The target is adenylyl-sulfate kinase from Legionella, an enzyme of sulfate assimilation. The binding site lies mostly in its C-terminal stretch, where a short strand, a loop and a helix lead into a tail bearing hydrophobic side chains.

Target sequence: MALIWITGFSGAGKTTVAKILQEKMTAAGSHAVLLDGDELRKALGYTQQYSRDERKQIAFKYAHLASLIAKQGIDVIVATISMFEEVRTWNRQNNASYFEVYIKVSEQERRARDPKKLYASGQDLVSEQSLYEEPQNPDVTFDEERKLSPEDMATIIQQSIFEL

Starting binder, a three-helix miniprotein of 86 residues: MTFSEIRRALRDLKRRMFKEASKPGDTEAERKQFREEFERIVAAARRAISSSDYRDSPQARILSRAIRNFKKFFEAFDRVLKKYDQ

All structures and binding outcomes described here are computational predictions, and none comes from an assay.

At the start, binder helix 1 meets the target's terminal Leu164 through Arg7, Leu10 and Arg11, and sets Phe18 against target Phe99, Val140, Ile156 and Ser160. The backbone of the following loop hydrogen-bonds to target Arg146. Binder helix 3 runs from target Phe162 along the target helix to Asp152 and Leu148. Throughout, residues numbered 99 or higher belong to the target.

## Candidate 1: Phe73Met

If Phe73Met is made, binding to the target is likely to be far better. In binder helix 3, Phe73 rests against target Gln159, Ser160 and Phe162, while methionine keeps only Gln159 and Ser160. Contacts with the tail rearrange: binder Lys14 and Ala66 reach Leu164 as Leu10 leaves it, Phe70 leaves Phe162, and Asn69 gains a hydrogen bond to the Glu163 backbone. A slimmer, flexible side chain may let the helix settle more comfortably. The mutation is carried forward.

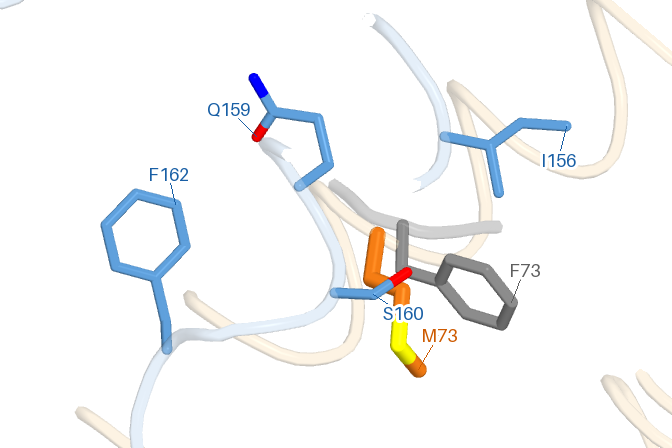
Phe73Met, with the old side chain in gray, the new one in orange, and target Ile156, Gln159, Ser160 and Phe162 in blue. These views use one predicted model apiece and draw its polar contacts as dashes; some don't hold up in repeat predictions, and the text doesn't count them.

## Candidate 2: Asn69Asp

Think of Asn69Asp as a large downgrade to predicted binding. This helix 3 position still touches target Phe162, but its hydrogen bond to the Glu163 backbone disappears. Aspartate lacks the amide donor and brings a negative charge near an acidic target residue, which may be the greater liability. The mutation is dropped.

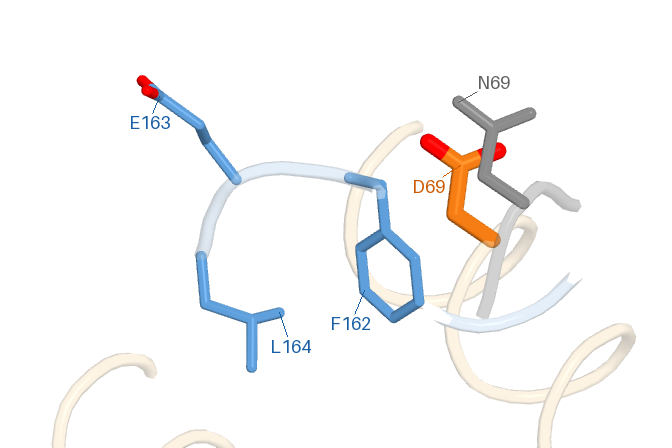
Asn69Asp beside target Phe162, Glu163 and Leu164.

## Candidate 3: Phe18Met/Lys72Met

With Phe18Met/Lys72Met, the computed affinity of the binder stays about where it was. Met18 in helix 1 retains target Ser160 but gives up Phe99, Val140 and Ile156. Position 72 in helix 3 only grazes target Gln159 with either side chain. New contacts from binder Lys14 to target Phe162 may offset the losses, although the effects of the two mutations cannot be separated. Neither is kept.

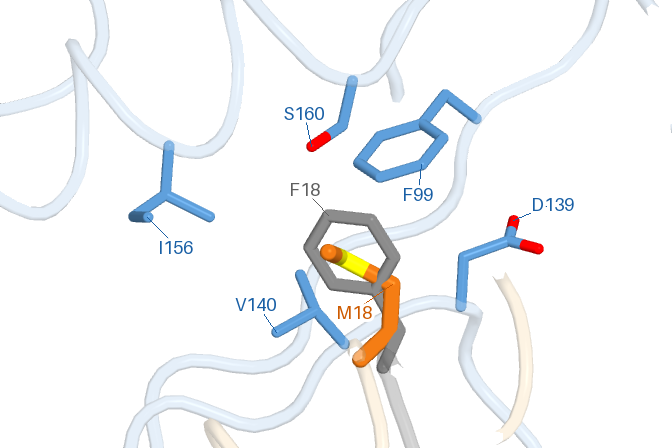
Phe18Met with target Phe99, Asp139, Val140, Ile156 and Ser160.

## Candidate 4: Arg79Tyr

If Arg79Tyr is made, binding is likely to be poorer. Arg79 in binder helix 3 just brushes target Thr155, and tyrosine finds no lasting partner. Farther along, binder Ala66 leaves Leu164 and Asn69 loses its bond to Glu163, though other contacts form. Removing a positive charge near an acidic surface may contribute to the decline. Arg79 stays.

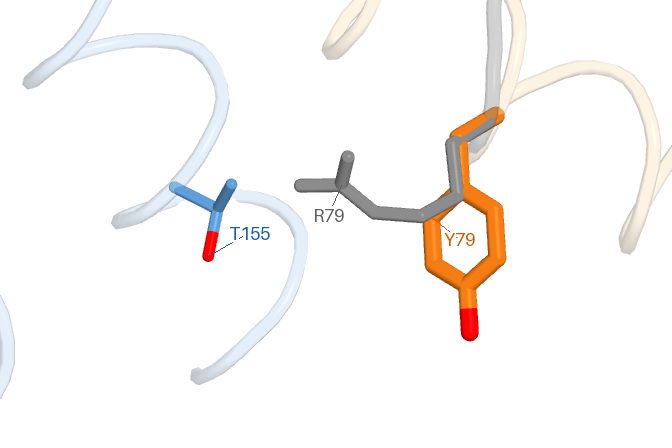
Arg79Tyr near target Thr155.

## Candidate 5: Ala76Pro

Think of Ala76Pro as a roughly neutral mutation for modelled binding. Both residues lie against target Gln159 from helix 3. Elsewhere, binder Arg7 and Arg11 lose their hydrogen bonds to Leu164, while Lys14 and Lys19 gain bonds to the backbones of Phe162 and Pro138, respectively. Proline usually strains a helix, but here the changes appear to balance. Ala76 is retained.

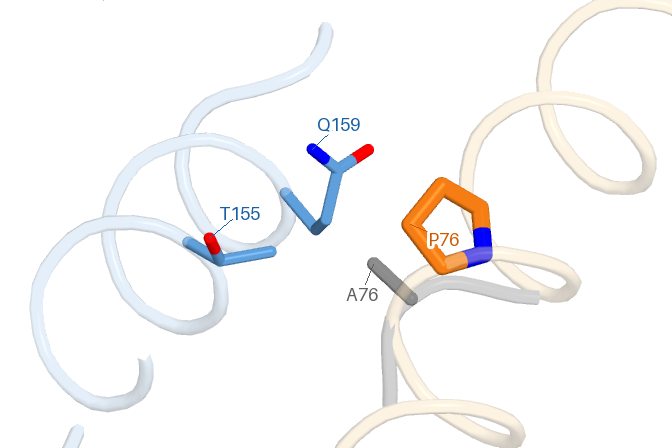
Ala76Pro beside target Thr155 and Gln159.

## Candidate 6: Lys14Arg

With Lys14Arg, the predicted affinity falls sharply. Lys14 in binder helix 1 hydrogen-bonds to the backbone of target Ser160 and leans on Ser160 and Leu164. Arginine keeps that bond and adds one to the Phe162 backbone, but no longer nestles against Ser160. Binder Ala66 also leaves Leu164, and Asn69 loses its bond to Glu163. The bulkier guanidinium group may fit this junction poorly despite the added hydrogen bond. Lys14 stays.

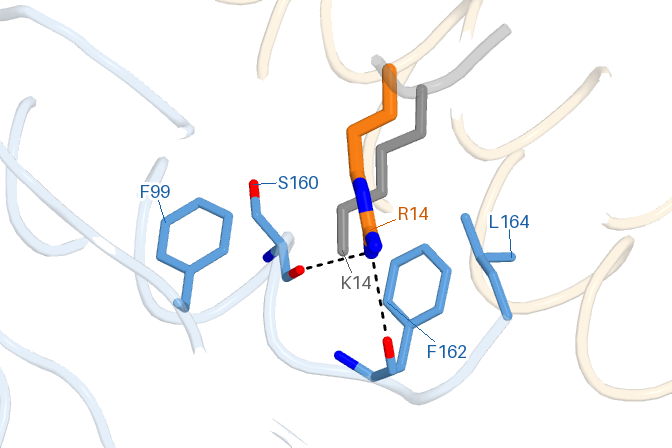
Lys14Arg with target Phe99, Ser160, Phe162 and Leu164.

## Candidate 7: Arg7Leu/Phe70Val

If Arg7Leu/Phe70Val is made, binding is likely to be far poorer. In the best design so far, Arg7 of helix 1 forms a salt bridge with target Glu163, hydrogen-bonds to the Leu164 backbone and lies against that residue. Leucine does none of this, and binder Arg11 also loses its bond to Leu164. In helix 3, Val70 still touches Leu164, as Phe70 does. Lost polar anchoring is a plausible cause, but the smaller side chain at 70 may share the blame. Both mutations are discarded.

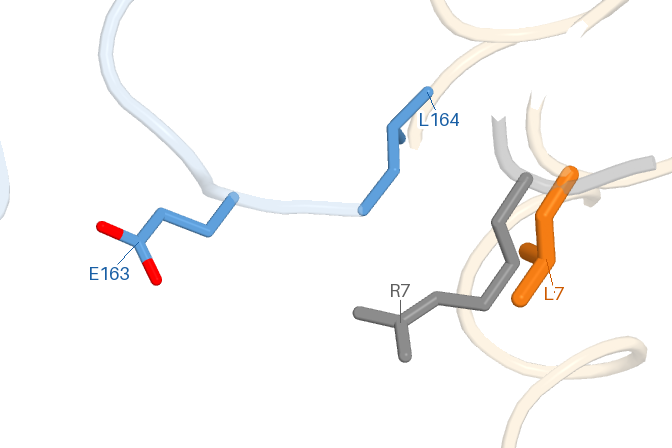
Arg7Leu near target Glu163 and Leu164.

## Candidate 8: Ser52Pro

Think of Ser52Pro as a downgrade to expected binding. Position 52 sits in a binder loop, where neither residue holds a contact with the target. Contacts along helix 3 shift, with Phe70 and Met73 reaching target Phe162 while Ala66 leaves Leu164 and Asn69 loses its bond to Glu163. A stiffer loop might reposition that helix, but no direct contact explains the result. Ser52 remains.

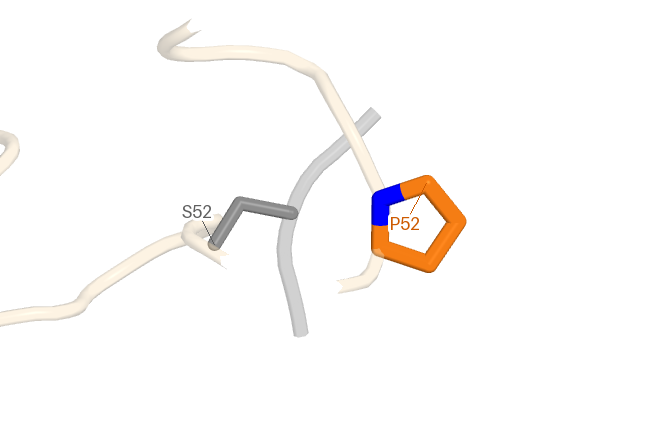
Ser52Pro, with no target residue close enough to be drawn.

## Candidate 9: Glu20Leu/Asn69Gly

With Glu20Leu/Asn69Gly, the predicted affinity rises. Position 20 in helix 1 only skims target Arg146, before and after. Gly69 in helix 3 gives up close contact with target Phe162 and the hydrogen bond to Glu163. Binder Leu10, Ala21 and Phe70 now meet Leu164, Phe142 and Phe162, respectively, while hydrogen bonds from Ala21 to Arg146 and from Ser22 to Thr141 vanish.

Trading polar contacts for hydrophobic ones may underlie the gain, though neither mutation can be credited alone. The bond from Asn69 appears dispensable here, which supports charge as the trouble with Asp69. Both mutations join Phe73Met in the best design so far.

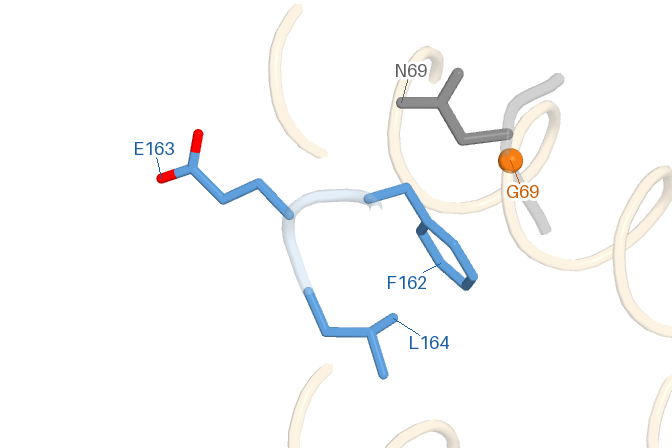
Asn69Gly beside target Phe162, Glu163 and Leu164.

## Candidate 10: Val42Ala

If Val42Ala is made, binding is likely to be comparable. Neither side chain at this helix 2 position engages the target, and the only interface change is that binder Arg7 settles against Leu164. The binder seems to tolerate the smaller residue, but the mutation is not adopted.

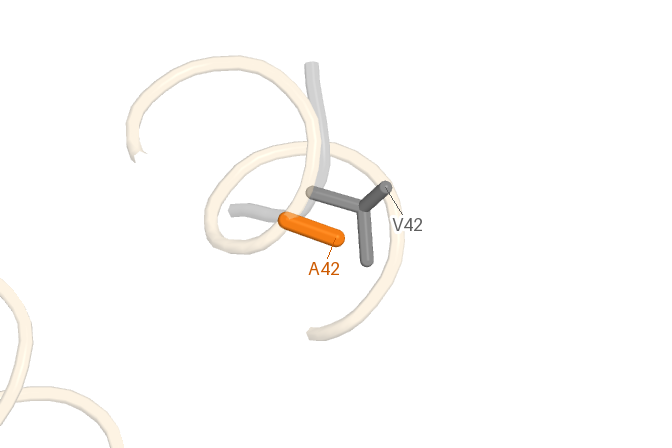
Val42Ala, with no target residue near enough to appear.

## Candidate 11: Ser22Asp

Think of Ser22Asp as a downgrade to predicted binding. At the end of binder helix 1, Ser22 lightly touches target Thr141, Asp143, Glu145 and Arg146. Aspartate presses closer to Thr141 and Asp143, placing its negative charge beside that of Asp143. Binder Phe18 also loses contact with Ile156. Repulsion probably outweighs the closer fit, and Ser22 is kept.

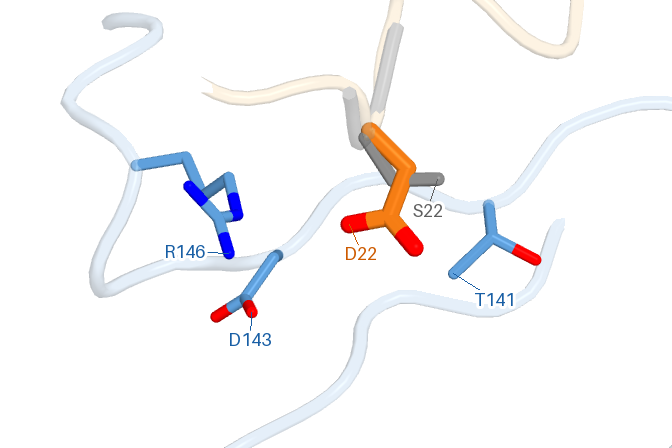
Ser22Asp with target Thr141, Asp143 and Arg146.

## Candidate 12: Gln33Arg

With Gln33Arg, the computed affinity falls. This helix 2 position has no stable target contact in either form. Elsewhere, binder Ala21 leaves Phe142, Phe77 leaves Ile156, and the Tyr84 backbone loses its bond to Arg146, while Ser22 moves against Thr141. The effect seems indirect, and the contacts do not reveal how it arises. The mutation is set aside.

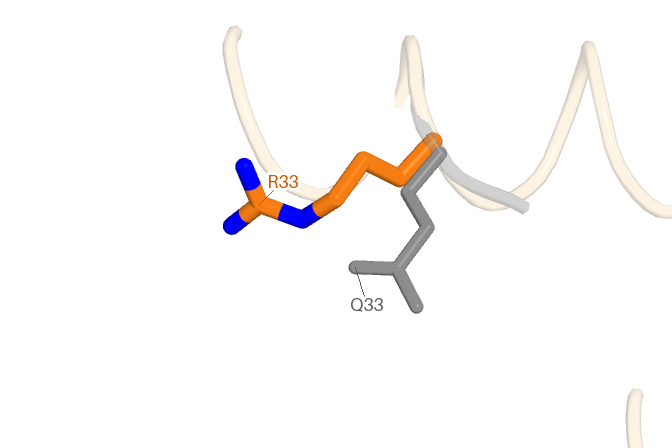
Gln33Arg, with no target residue within drawing range.

## Candidate 13: Arg11Phe/Tyr84Leu

If Arg11Phe/Tyr84Leu is made, binding is likely to be far poorer. The mutant cannot be placed reliably on the target, so its contacts are unknown. In the best design so far, Arg11 of helix 1 rests on target Leu164. Tyr84, at the end of helix 3, lies against target Arg146, Lys147, Leu148 and Asp152, and its side chain hydrogen-bonds to Ser149 and Asp152. Losing that ring and hydroxyl could well remove an anchor, but Arg11Phe may also contribute. Neither mutation is kept.

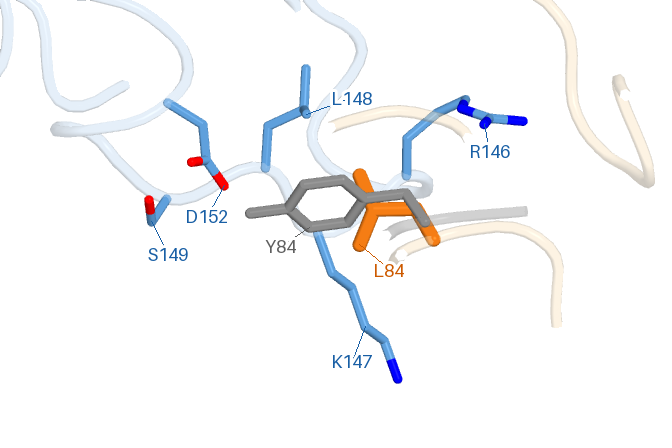
Tyr84Leu with target Arg146, Lys147, Leu148, Ser149 and Asp152.

## Candidate 14: Arg7Phe

Think of Arg7Phe as a downgrade to modelled binding. The hydrogen bond from this helix 1 position to the backbone of target Leu164 gives way to nonpolar contact with the same residue. Binder Phe70 also reaches Leu164 as Ala66 leaves it. Together with the Leu7 candidate, this suggests that the target's acidic end prefers a positively charged hydrogen-bond donor here. Arg7 stays.

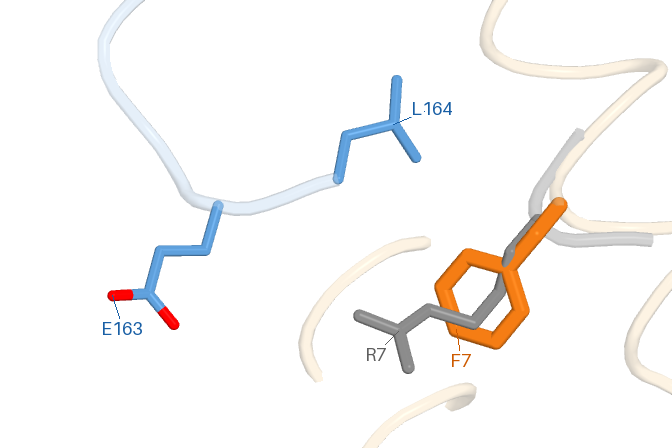
Arg7Phe beside target Glu163 and Leu164.

## Candidate 15: Ser22Gly

With Ser22Gly, the predicted affinity falls steeply. Like serine, glycine makes only glancing contacts around target Thr141, Asp143 and Arg146. Binder Ala21 loses Phe142 and Pro24 gains Glu145, modest changes for so large an effect. Glycine may loosen the end of helix 1, just before the loop that holds target Arg146. The mutation is dropped.

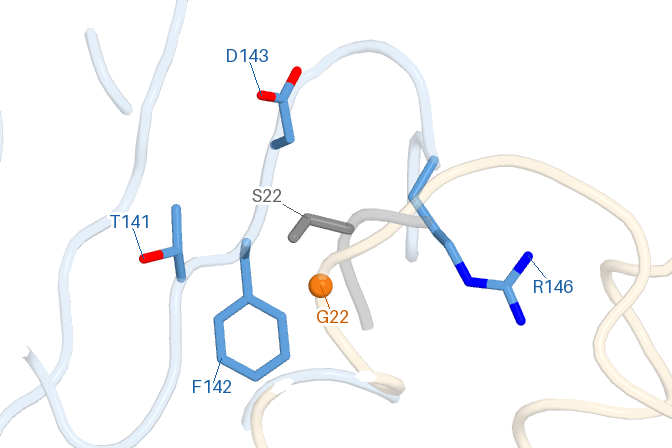
Ser22Gly near target Thr141, Phe142, Asp143 and Arg146.

## Candidate 16: Phe18Leu

If Phe18Leu is made, binding is likely to be better. From helix 1, leucine keeps the contacts with target Phe99 and Val140, adds Asp139, and releases Ile156 and Ser160. Binder Lys14 now lies against Ser160 and Phe162 and hydrogen-bonds to the Phe162 backbone. A smaller residue at 18 may give Lys14 room. The Met18 candidate shows a similar gain at Phe162 but loses Phe99 and Val140, which may explain why it only breaks even, although it differs at other positions too. Phe18Leu is carried forward.

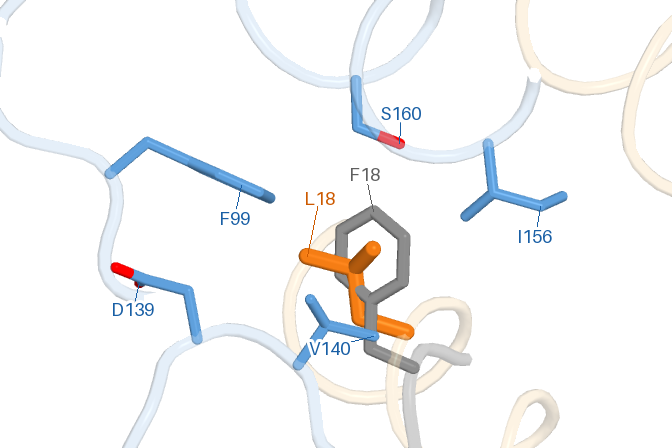
Phe18Leu with target Phe99, Asp139, Val140, Ile156 and Ser160.

## The resulting design

The best design overall is candidate 16, which carries Phe18Leu/Glu20Leu/Asn69Gly/Phe73Met. It is predicted to bind far better than the starting binder, and its interface is modelled with confidence.

Final sequence: MTFSEIRRALRDLKRRMLKLASKPGDTEAERKQFREEFERIVAAARRAISSSDYRDSPQARILSRAIRGFKKMFEAFDRVLKKYDQ

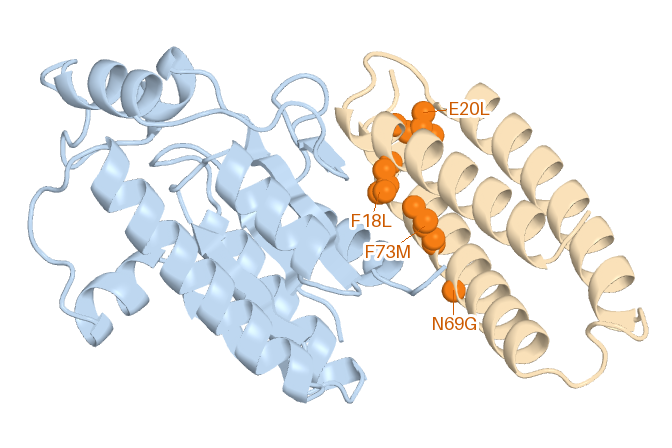
The whole final complex, with the target in pale blue, the binder in pale orange, and side chains that differ from the start as orange spheres.

At the target's tail, the predictions favor basic side chains that bond to the backbone: arginine at binder position 7, and lysine rather than arginine at 14. Around them, binder Leu10, Arg11, Ala66 and Phe70 enclose target Leu164. In the middle of the interface, they favor medium-sized hydrophobic residues over phenylalanine, with leucine at 18 against target Phe99 and Val140, and methionine at 73 against Gln159, Ser160 and Phe162. Binder Leu20 and Gly69 are supported only as a pair.

At the other end of the site, the favored model holds target Arg146 through binder backbone hydrogen bonds and a salt bridge from Asp85. Binder Phe77 and Val80 cover target Ile156, Lys83 pairs with Asp152, and Tyr84 offers a ring to Leu148 and a hydroxyl to Ser149 and Asp152.

The predictions disfavor aspartate at binder positions 22 and 69, near the target's own acidic residues, as well as glycine at 22, hydrophobic residues at 7, and the joint replacement of Arg11 and Tyr84 with nonpolar side chains. They also argue against Tyr79, Pro52 and Arg33, so a binder position with little or no target contact should not be assumed free to change.